Client: The target is the bacterial ATP-dependent Clp protease adapter protein ClpS: MPKGKPRAKPEGDVEVVTEKGTRTEKPRLWRVILHNDDYTTMEFVIEVLTSVFNKTAAEATDLMWQVHRRGACVAGVYTHEVAETKIGRVEAMAREAEFPFLATMERDE

The starting antibody Fv is: VH: QVQLVESGGGVVQPGRSLRLSCAASGFTFSEYGMHWVRQAPGKGLEWVALIRGVLDRKYYSDSVKGRFTISRDNSKNTLYLQLKSLRPDDTAVYYCVGRSYDDDDLLIEHWGQGTLVTVSS VL: DIQMTQSPSSLSASIGDRVTITCRASRHIYRLLNWYQHKPGRAPKLLIYEASNLQAGVPSRFSGSGSGTDFTFTISSLQPEDFATYYCQQDLSNPSAFGGGTKVDIK

Structure prediction before any mutation:
Amino acid sequence: MPKGKPRAKPEGDVEVVTEKGTRTEKPRLWRVILHNDDYTTMEFVIEVLTSVFNKTAAEATDLMWQVHRRGACVAGVYTHEVAETKIGRVEAMAREAEFPFLATMERDE
Amino acid sequence: QVQLVESGGGVVQPGRSLRLSCAASGFTFSEYGMHWVRQAPGKGLEWVALIRGVLDRKYYSDSVKGRFTISRDNSKNTLYLQLKSLRPDDTAVYYCVGRSYDDDDLLIEHWGQGTLVTVSS
Amino acid sequence: DIQMTQSPSSLSASIGDRVTITCRASRHIYRLLNWYQHKPGRAPKLLIYEASNLQAGVPSRFSGSGSGTDFTFTISSLQPEDFATYYCQQDLSNPSAFGGGTKVDIK
């Protein structure tokens, strides 16, 4: 599989080892979280995971069950700009389908 | 060796129906979202319809909604567009388009060469 | 639905010129904008996706920038093979939409 994706996109961020201590520079990665609710269908969750987060059908099914059983899942880890855009895609899809499906992002420690 | 080959275009009178097909090969058809895009003579590109690969979700432009039906048969690697109540302004080259993202978030997009639909009296 | 306003509708340029084309979305689309090249008798060709990502095999003289509602496509030094019509496309929501196109002609 060619690596034509500009994943070198990150800000000139240095990947800092996760040890605790005197380091002041941290990775600038963000995890995107998909949240359960009582109205969004399992089929829609699978559609989001495959179309926005590029999961296979099997992976999307497993993550959908995590959302259903655990209340949320991590859909992926990205730079801030990419994570923000992925959330935008989810929000647009949810609005079109009239579901309250929620995506959020948080720093990936 | 990816191929998308459209067929079913032709000359048809207004008000009639036509069915376009798009045969796919060289990729995992069921994983792709499939689109139709058209271009009328002397005009720009117009997005027409989408059907998702995992679920049977369908989306249409306002210009064709209620008249056109997109469908797919994953067992035959074939995309369809049923065109009903055709109008002269539906005259266009119709392109079959497959779109997916790979594991590295690289956009993969395949286009057919198009099939001409002419709607005239 | 999201409307895309592309400008200019046409331009004339010489080989070696810097060419700039703009697209404006009727609402915020993040970076979900694609750029296509279309030559008569050929299928459209994706050049840039998600505002600035160059498709594999596309020359580096092509670039894109912008986010939100305002987007720019640039050819840094126009080549003979670059005379074509260029389209932006919003890729946030369905129905999707193309801009009206920009025809780049030889001067």
């Amino acid at each position: 599989m060619p690596k034509g994706k500009p994943r070198a996109k990150p800000e000139g961020d240095v990947e800092v080892v996760t040890e605790k201590g005197t380091r002041t520079e941290k990775p600038r990665l963000w995890r995107v979280i998909l949240h359960n609710d009582d109205y969004t269908t399992m089929e829609f969750v699978i559609e989001v995971l495959t179309s926005v987060f590029n999961k296979t059908a099997a992976e999307a099914t497993d993550l959908m069950w995590q959302v259903h059983r655990r209340g949320a899942c991590v859909a992926g880890v990205y730079t801030h700009e990419v994570a923000e855009t992925k959330i935008g895609r989810v929000e647009a899809m949810a609005r079109e389908a009239e579901f309250p499906f929620l995506a959020t992002m948080e720093r990936d420690e | 060796q990816v191929q998308l080959v459209e067929s079913g275009g032709g000359v048809v009178q207004p008000g009639r129906s036509l069915r376009l097909s798009c045969a796919a090969s060289g990729f995992t058809f069921s994983e792709y979202g499939m689109h139709w895009v058209r271009q009328a003579p002397g005009k720009g590109l117009e997005w027409v319809a989408l059907i998702r690969g995992v679920l049977d979700r369908k989306y249409y432009s306002d210009s064709v909604k209620g008249r056109f039906t997109i469908s797919r048969d994953n067992s035959k690697n074939t995309l369809y567009l049923q065109l009903k109540s055709l109008r002269p302004d539906d005259t266009a080259v119709y392109y079959c388009v497959g779109r997916s993202y790979d594991d590295d978030d690289l956009l993969i997009e395949h286009w057919g060469q198009g099939t001409l639909v002419t709607v005239s009296s | 639905d999201i409307q895309m306003t592309q400008s200019p509708s046409s331009l004339s340029a010489s080989i070696g010129d810097r060419v700039t084309i703009t697209c404006r979305a009727s609402r915020h689309i993040y970076r979900l904008l694609n750029w296509y090249q279309h030559k008569p008798g050929r299928a459209p060709k994706l050049l840039i996706y998600e505002a600035s990502n160059l498709q594999a095999g596309v020359p580096s003289r092509f670039s894109g920038s912008g986010s939100g509602t305002d987007f720019t496509f640039t050819i840094s030094s126009l080549q003979p093979e670059d005379f074509a019509t260029y389209y932006c496309q919003q890729d946030l929501s369905n129905p999707s939409a193309f801009g009206g196109g920009t025809k780049v002609d030889i001067k």

Consultant: Every structure and binding outcome here is a computed prediction rather than a measurement.

Client: Numbering each chain sequentially, with H: and L: for the heavy and light chains and no prefix for the target, what does L:Ser93Lys in CDR-L3 do?

Consultant: It is predicted to weaken binding greatly. The serine only grazes Ala92 and Glu96. With lysine, the antibody cannot be placed reliably, so the contacts offer no explanation.

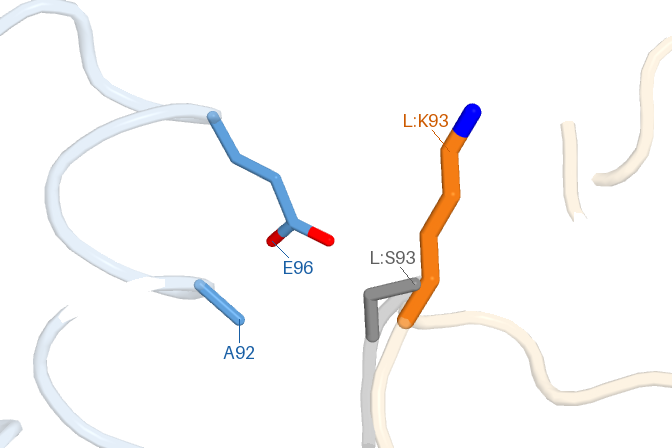
L:Ser93Lys is overlaid on the earlier pose, with the old side chain gray, the new one orange, and target residues Ala92 and Glu96 blue. These views use one predicted model apiece and draw its polar contacts as dashes; a bond that most other predictions lack is treated as absent in the text.

Client: What about L:Arg31Ser in CDR-L1?

Consultant: This is predicted to impair binding. Arginine lies against Glu81 and forms a salt bridge with it. Short, neutral serine probably replaces neither interaction, though the variant's pose is uncertain.

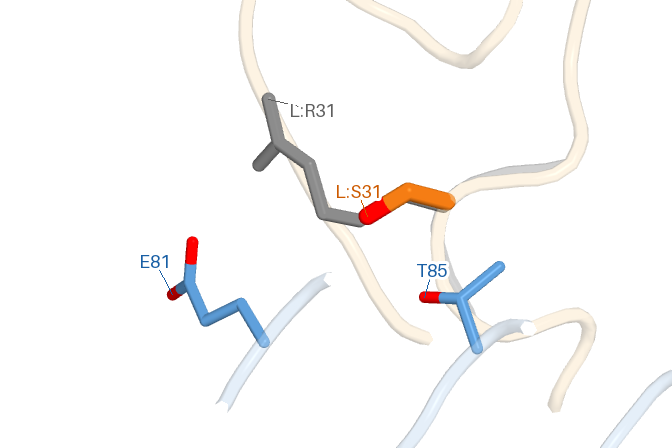
L:Arg31Ser is shown with target residues Glu81 and Thr85.

Client: And H:Leu55Pro in CDR-H2?

Consultant: It is predicted to strengthen binding greatly, giving the best design so far. Leucine rests on the helical residues Glu43 and Glu47, and proline adds hydrophobic Ile46. Neighbouring H:Val54 trades its packing against Thr50 for a backbone hydrogen bond, while L:Asn94 loses one to Glu96. Proline's ring restricts the backbone and may hold the loop in a shape that fits this helix.

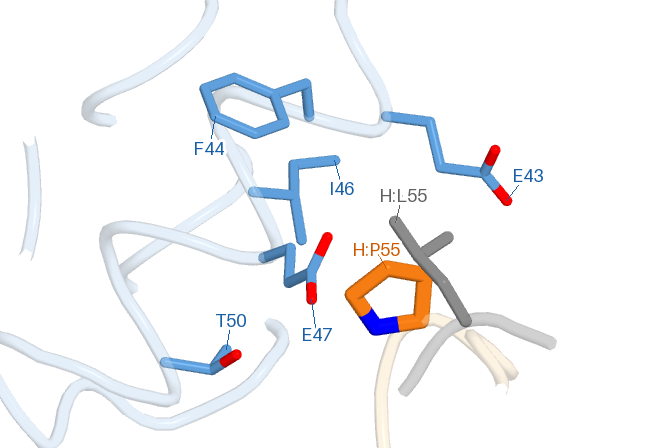
H:Leu55Pro is shown with target residues Glu43, Ile46, Glu47 and Thr50.

Client: How do H:Val54Phe in CDR-H2 and H:Tyr101His in CDR-H3 fare together?

Consultant: The pair is predicted to improve binding, and both are carried forward. Phenylalanine retains valine's Ala57 contact and backbone bond to Thr50, and also reaches Ile46, plausibly covering more nonpolar surface. Tyrosine's hydrogen bond to Arg89 gives way to histidine touching and hydrogen-bonding with Asn54, in a target loop. This step cannot divide the credit between them.

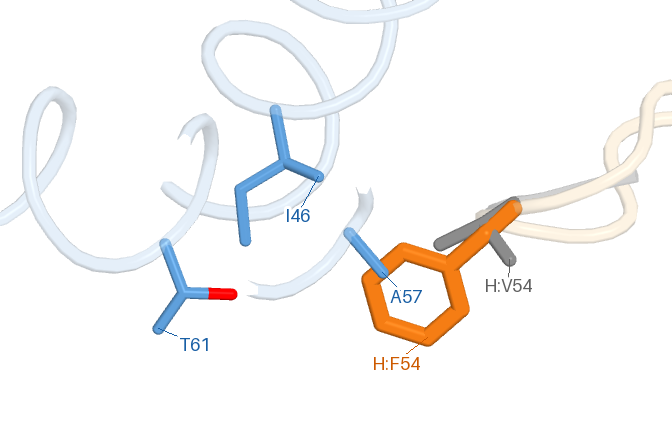
H:Val54Phe appears beside target residues Ile46, Ala57 and Thr61.

Client: What happens with H:Asp102Tyr in CDR-H3 plus L:Leu32Phe in CDR-L1?

Consultant: Together they are predicted to impair binding severely. Neither residue at H:102 touches the target consistently, and phenylalanine meets Thr85 and Arg89 as leucine does. However, the antibody shifts: H:Asp105 loses its hydrogen bond to Asn54 and salt bridge with Lys86, and L:Leu92 leaves Arg89. The bulkier ring at L:32 may be responsible, but neither substitution is isolated.

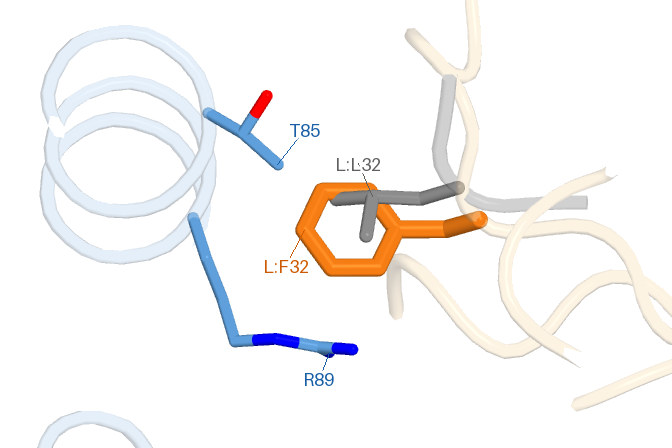
L:Leu32Phe appears beside target residues Thr85 and Arg89.

Client: What does L:Arg31Ile do?

Consultant: It is predicted to strengthen binding and joins the best design so far. Isoleucine gives up the salt bridge but still lies against Glu81 and adds Thr85, while L:Tyr30 gains contact with Glu84. Given the serine result, the likely lesson is that the charge is dispensable if the replacement packs well against the helix.

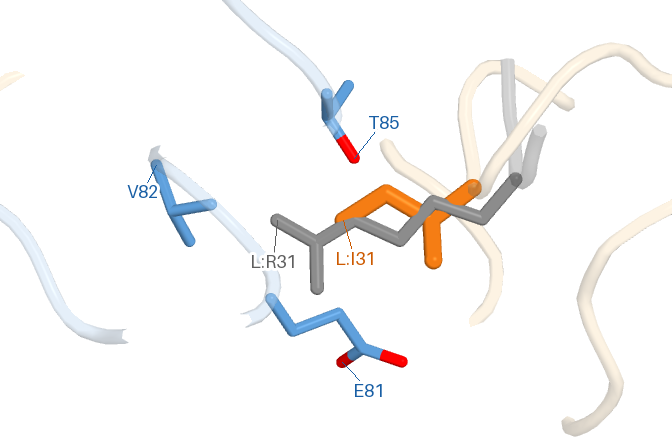
L:Arg31Ile is shown with target residues Glu81, Val82 and Thr85.

Client: And H:His101Gln with L:Ile31Leu?

Consultant: Predicted binding is about the same, so neither is kept. Leucine covers Glu81 and Thr85 like isoleucine. Glutamine stays against Asn54 without histidine's hydrogen bond, while H:Asp102 gains a backbone bond to that residue, which may compensate.

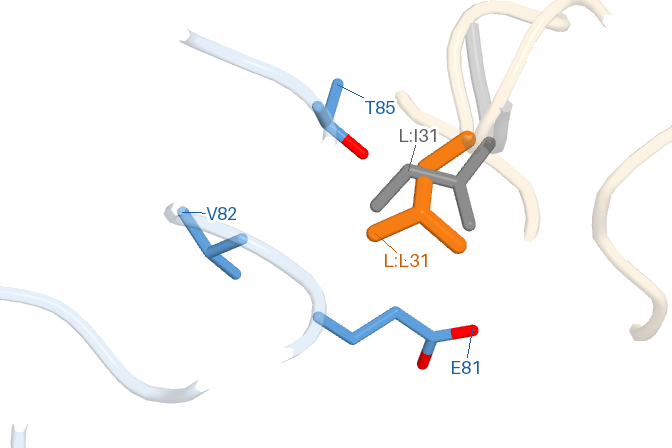
L:Ile31Leu is shown with target residues Glu81, Val82 and Thr85.

Client: How does L:Tyr30Phe in CDR-L1 compare?

Consultant: It leaves predicted binding essentially unchanged, and tyrosine stays. Both rings lie across Glu84, Thr85 and Gly88, suggesting that the hydroxyl contributes little.

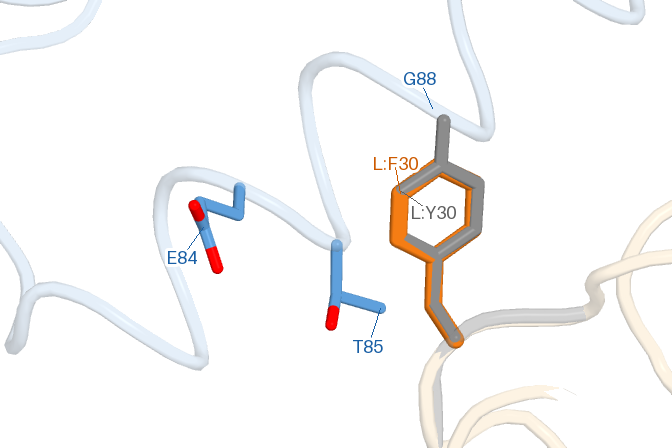
L:Tyr30Phe is shown near target residues Glu84, Thr85 and Gly88, with the old binder overlaid on the new pose.

Client: What about L:Leu32His?

Consultant: This substitution is predicted to weaken binding sharply. Histidine keeps leucine's contacts with Thr85 and Arg89, adding hydrogen bonds to Arg89 and the Thr85 backbone. But L:Tyr30, though gaining a bond to Glu91, comes away from Glu84 and Thr85, and H:His101 loses its bond to Asn54. The new hydrogen bonds apparently cannot repay the disturbance elsewhere.

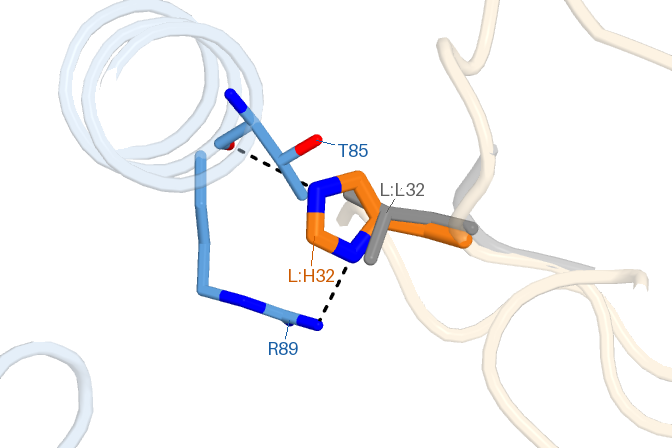
L:Leu32His is shown near target residues Thr85 and Arg89, with the old binder overlaid on the new pose.

Client: What comes of H:Pro55Ala?

Consultant: It is predicted to impair binding greatly. Where proline meets Glu43, Ile46 and Glu47, alanine merely brushes Glu43. H:Phe54 loses its backbone bond to Thr50, although L:Asn94 regains its own to Glu96. This supports the idea that proline supplies both packing and loop shape.

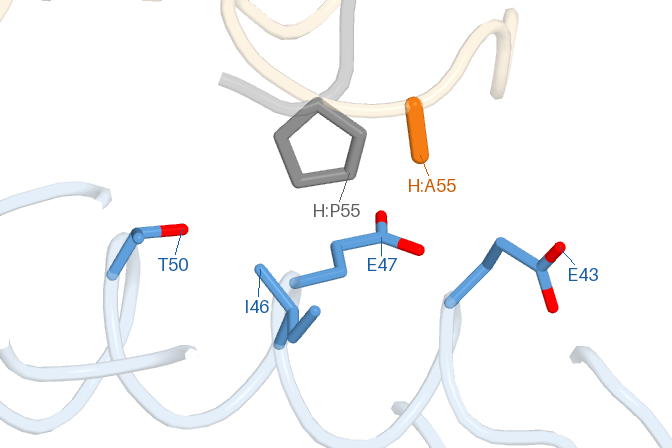
H:Pro55Ala appears beside target residues Glu43, Ile46, Glu47 and Thr50.

Client: And the step combining H:His101Asn and L:Leu32Gln?

Consultant: Little change in binding is predicted, so the best design so far stands. Asparagine touches Asn54 without the hydrogen bond, and glutamine preserves the Thr85 and Arg89 contacts. L:Asp91 loses its salt bridge and backbone bond to Arg89, while L:Ile31 gains a backbone bond to Thr85 and L:Leu92 exchanges Ala92 for Gly88. Position L:32 may tolerate a flexible polar side chain more readily than a ring.

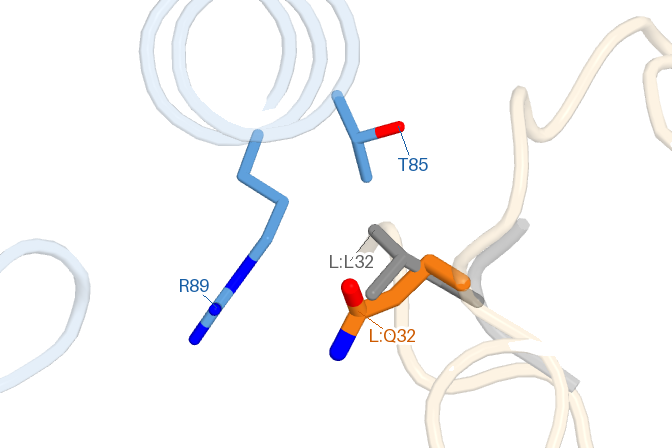
L:Leu32Gln appears beside target residues Thr85 and Arg89.

Client: What does L:Tyr30Thr do?

Consultant: Threonine is predicted to weaken binding substantially. Tyrosine spans Glu84, Thr85 and Gly88, whereas threonine hardly reaches Thr85. L:Leu92 also loses contact with Arg89, which gains a salt bridge with L:Glu50. Glycine leaves an open patch on a helix, and a broad ring probably covers it better.

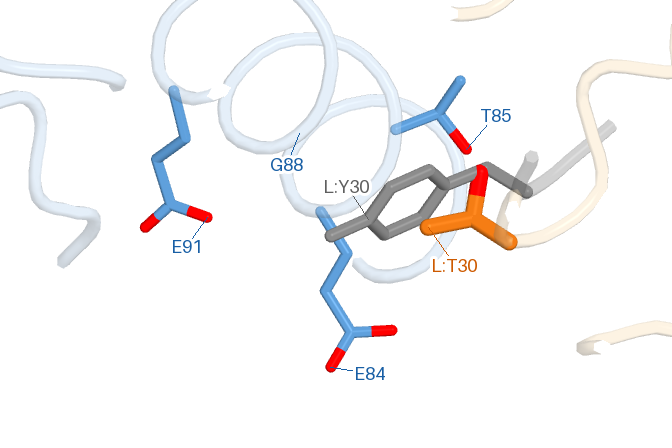
L:Tyr30Thr is shown with target residues Glu84, Thr85, Gly88 and Glu91.

Client: How about H:Phe54Leu?

Consultant: That is predicted to impair binding. Leucine keeps the Ile46 and Ala57 contacts and the backbone bond to Thr50, so the contacts alone do not explain it. A larger, flat ring may fit that surface more fully.

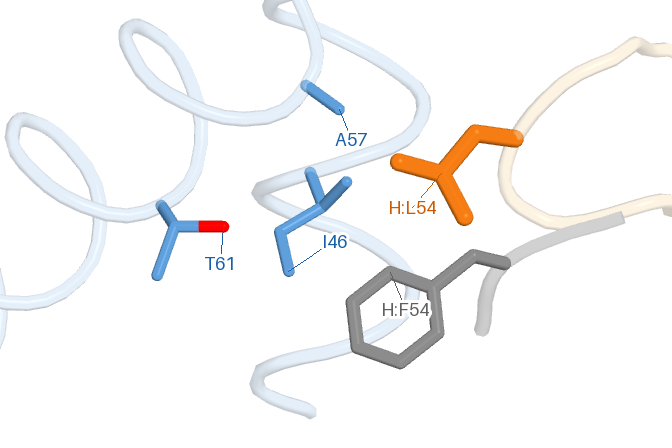
H:Phe54Leu is shown with target residues Ile46, Ala57 and Thr61.

Client: And H:Phe54Tyr?

Consultant: Predicted binding holds roughly steady, and phenylalanine stays. Tyrosine makes the same contacts with Ile46, Ala57 and Thr50, consistent with a preference for an aromatic ring here.

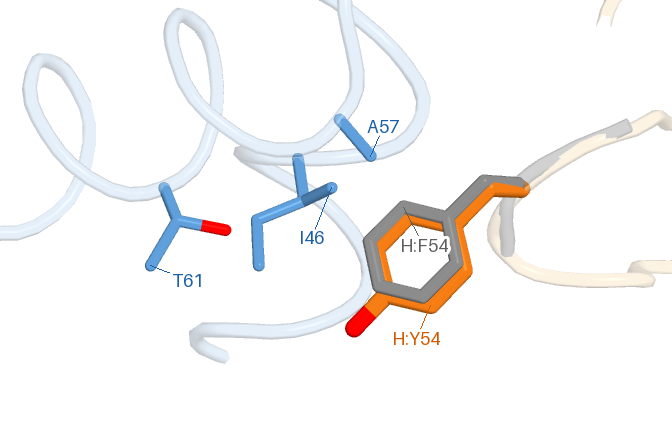
H:Phe54Tyr appears beside target residues Ile46, Ala57 and Thr61.

Client: What happens with H:Pro55Gly plus L:Ile31Arg?

Consultant: The combination is predicted to weaken binding greatly. Glycine has no lasting hold on the target, forfeiting proline's contacts, and arginine restores the Glu81 salt bridge but gives up Thr85. The antibody shifts, separating H:Arg52 from Ser51 and breaking the hydrogen bonds from H:Phe54 to Thr50 and H:His101 to Asn54. Both substitutions remove residues favored in earlier steps, so both may contribute.

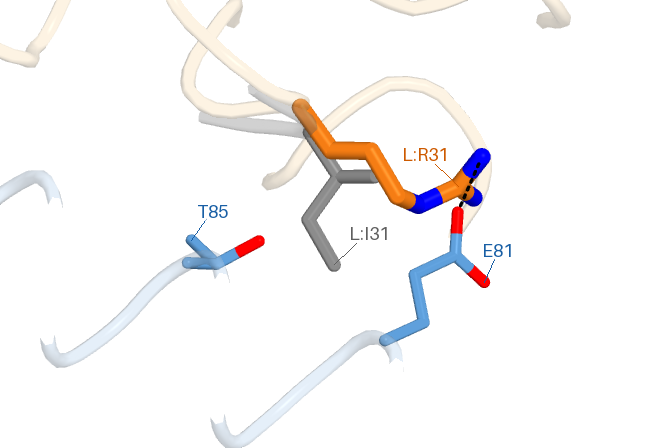
L:Ile31Arg appears beside target residues Glu81 and Thr85.

Client: Which design is best overall?

Consultant: The one carrying H:Val54Phe, H:Leu55Pro, H:Tyr101His and L:Arg31Ile. Together these are predicted to improve binding greatly over the start, with a confidently modelled interface.

Its sequence is: VH: QVQLVESGGGVVQPGRSLRLSCAASGFTFSEYGMHWVRQAPGKGLEWVALIRGFPDRKYYSDSVKGRFTISRDNSKNTLYLQLKSLRPDDTAVYYCVGRSHDDDDLLIEHWGQGTLVTVSS VL: DIQMTQSPSSLSASIGDRVTITCRASRHIYILLNWYQHKPGRAPKLLIYEASNLQAGVPSRFSGSGSGTDFTFTISSLQPEDFATYYCQQDLSNPSAFGGGTKVDIK

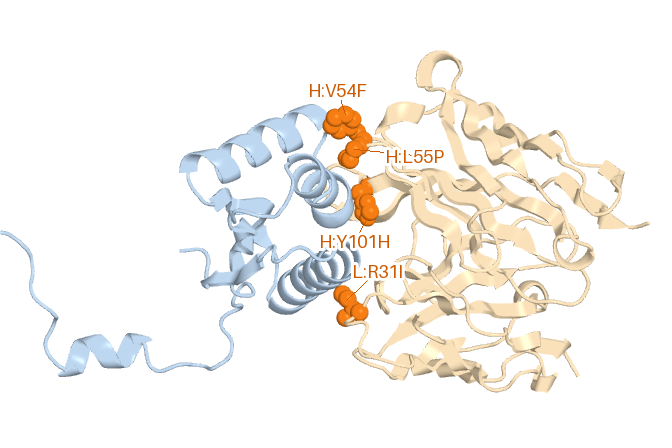
The final complex shows the target in pale blue and the binder in pale orange, with side chains that differ from the start as orange spheres.

Client: What does this target want from a binder?

Consultant: The predictions favor close packing against its helices. On the heavy chain, that means proline at H:55 against Glu43, Ile46 and Glu47, and an aromatic ring at H:54 over Ile46 and Ala57. On the light chain, they favor an aromatic ring at L:30 over Gly88, a branched hydrophobic residue at L:31 against Glu81 and Thr85, and leucine at L:32, where glutamine also appears tolerable.

Polar contacts complete the modelled interface. Histidine at H:101 meets Asn54, with glutamine or asparagine acceptable in the pairs tried. H:Arg52, H:Arg57 and H:Tyr59 engage Glu47, H:Asp105 engages Asn54 and Lys86, and L:Asp91 and L:Leu92 meet Arg89, though no step varies these six.

The predictions argue against small residues at H:55, L:30 and L:31, leucine at H:54, lysine at L:93, and histidine or probably other rings at L:32. They also discourage gaining a hydrogen bond or salt bridge at the cost of good packing.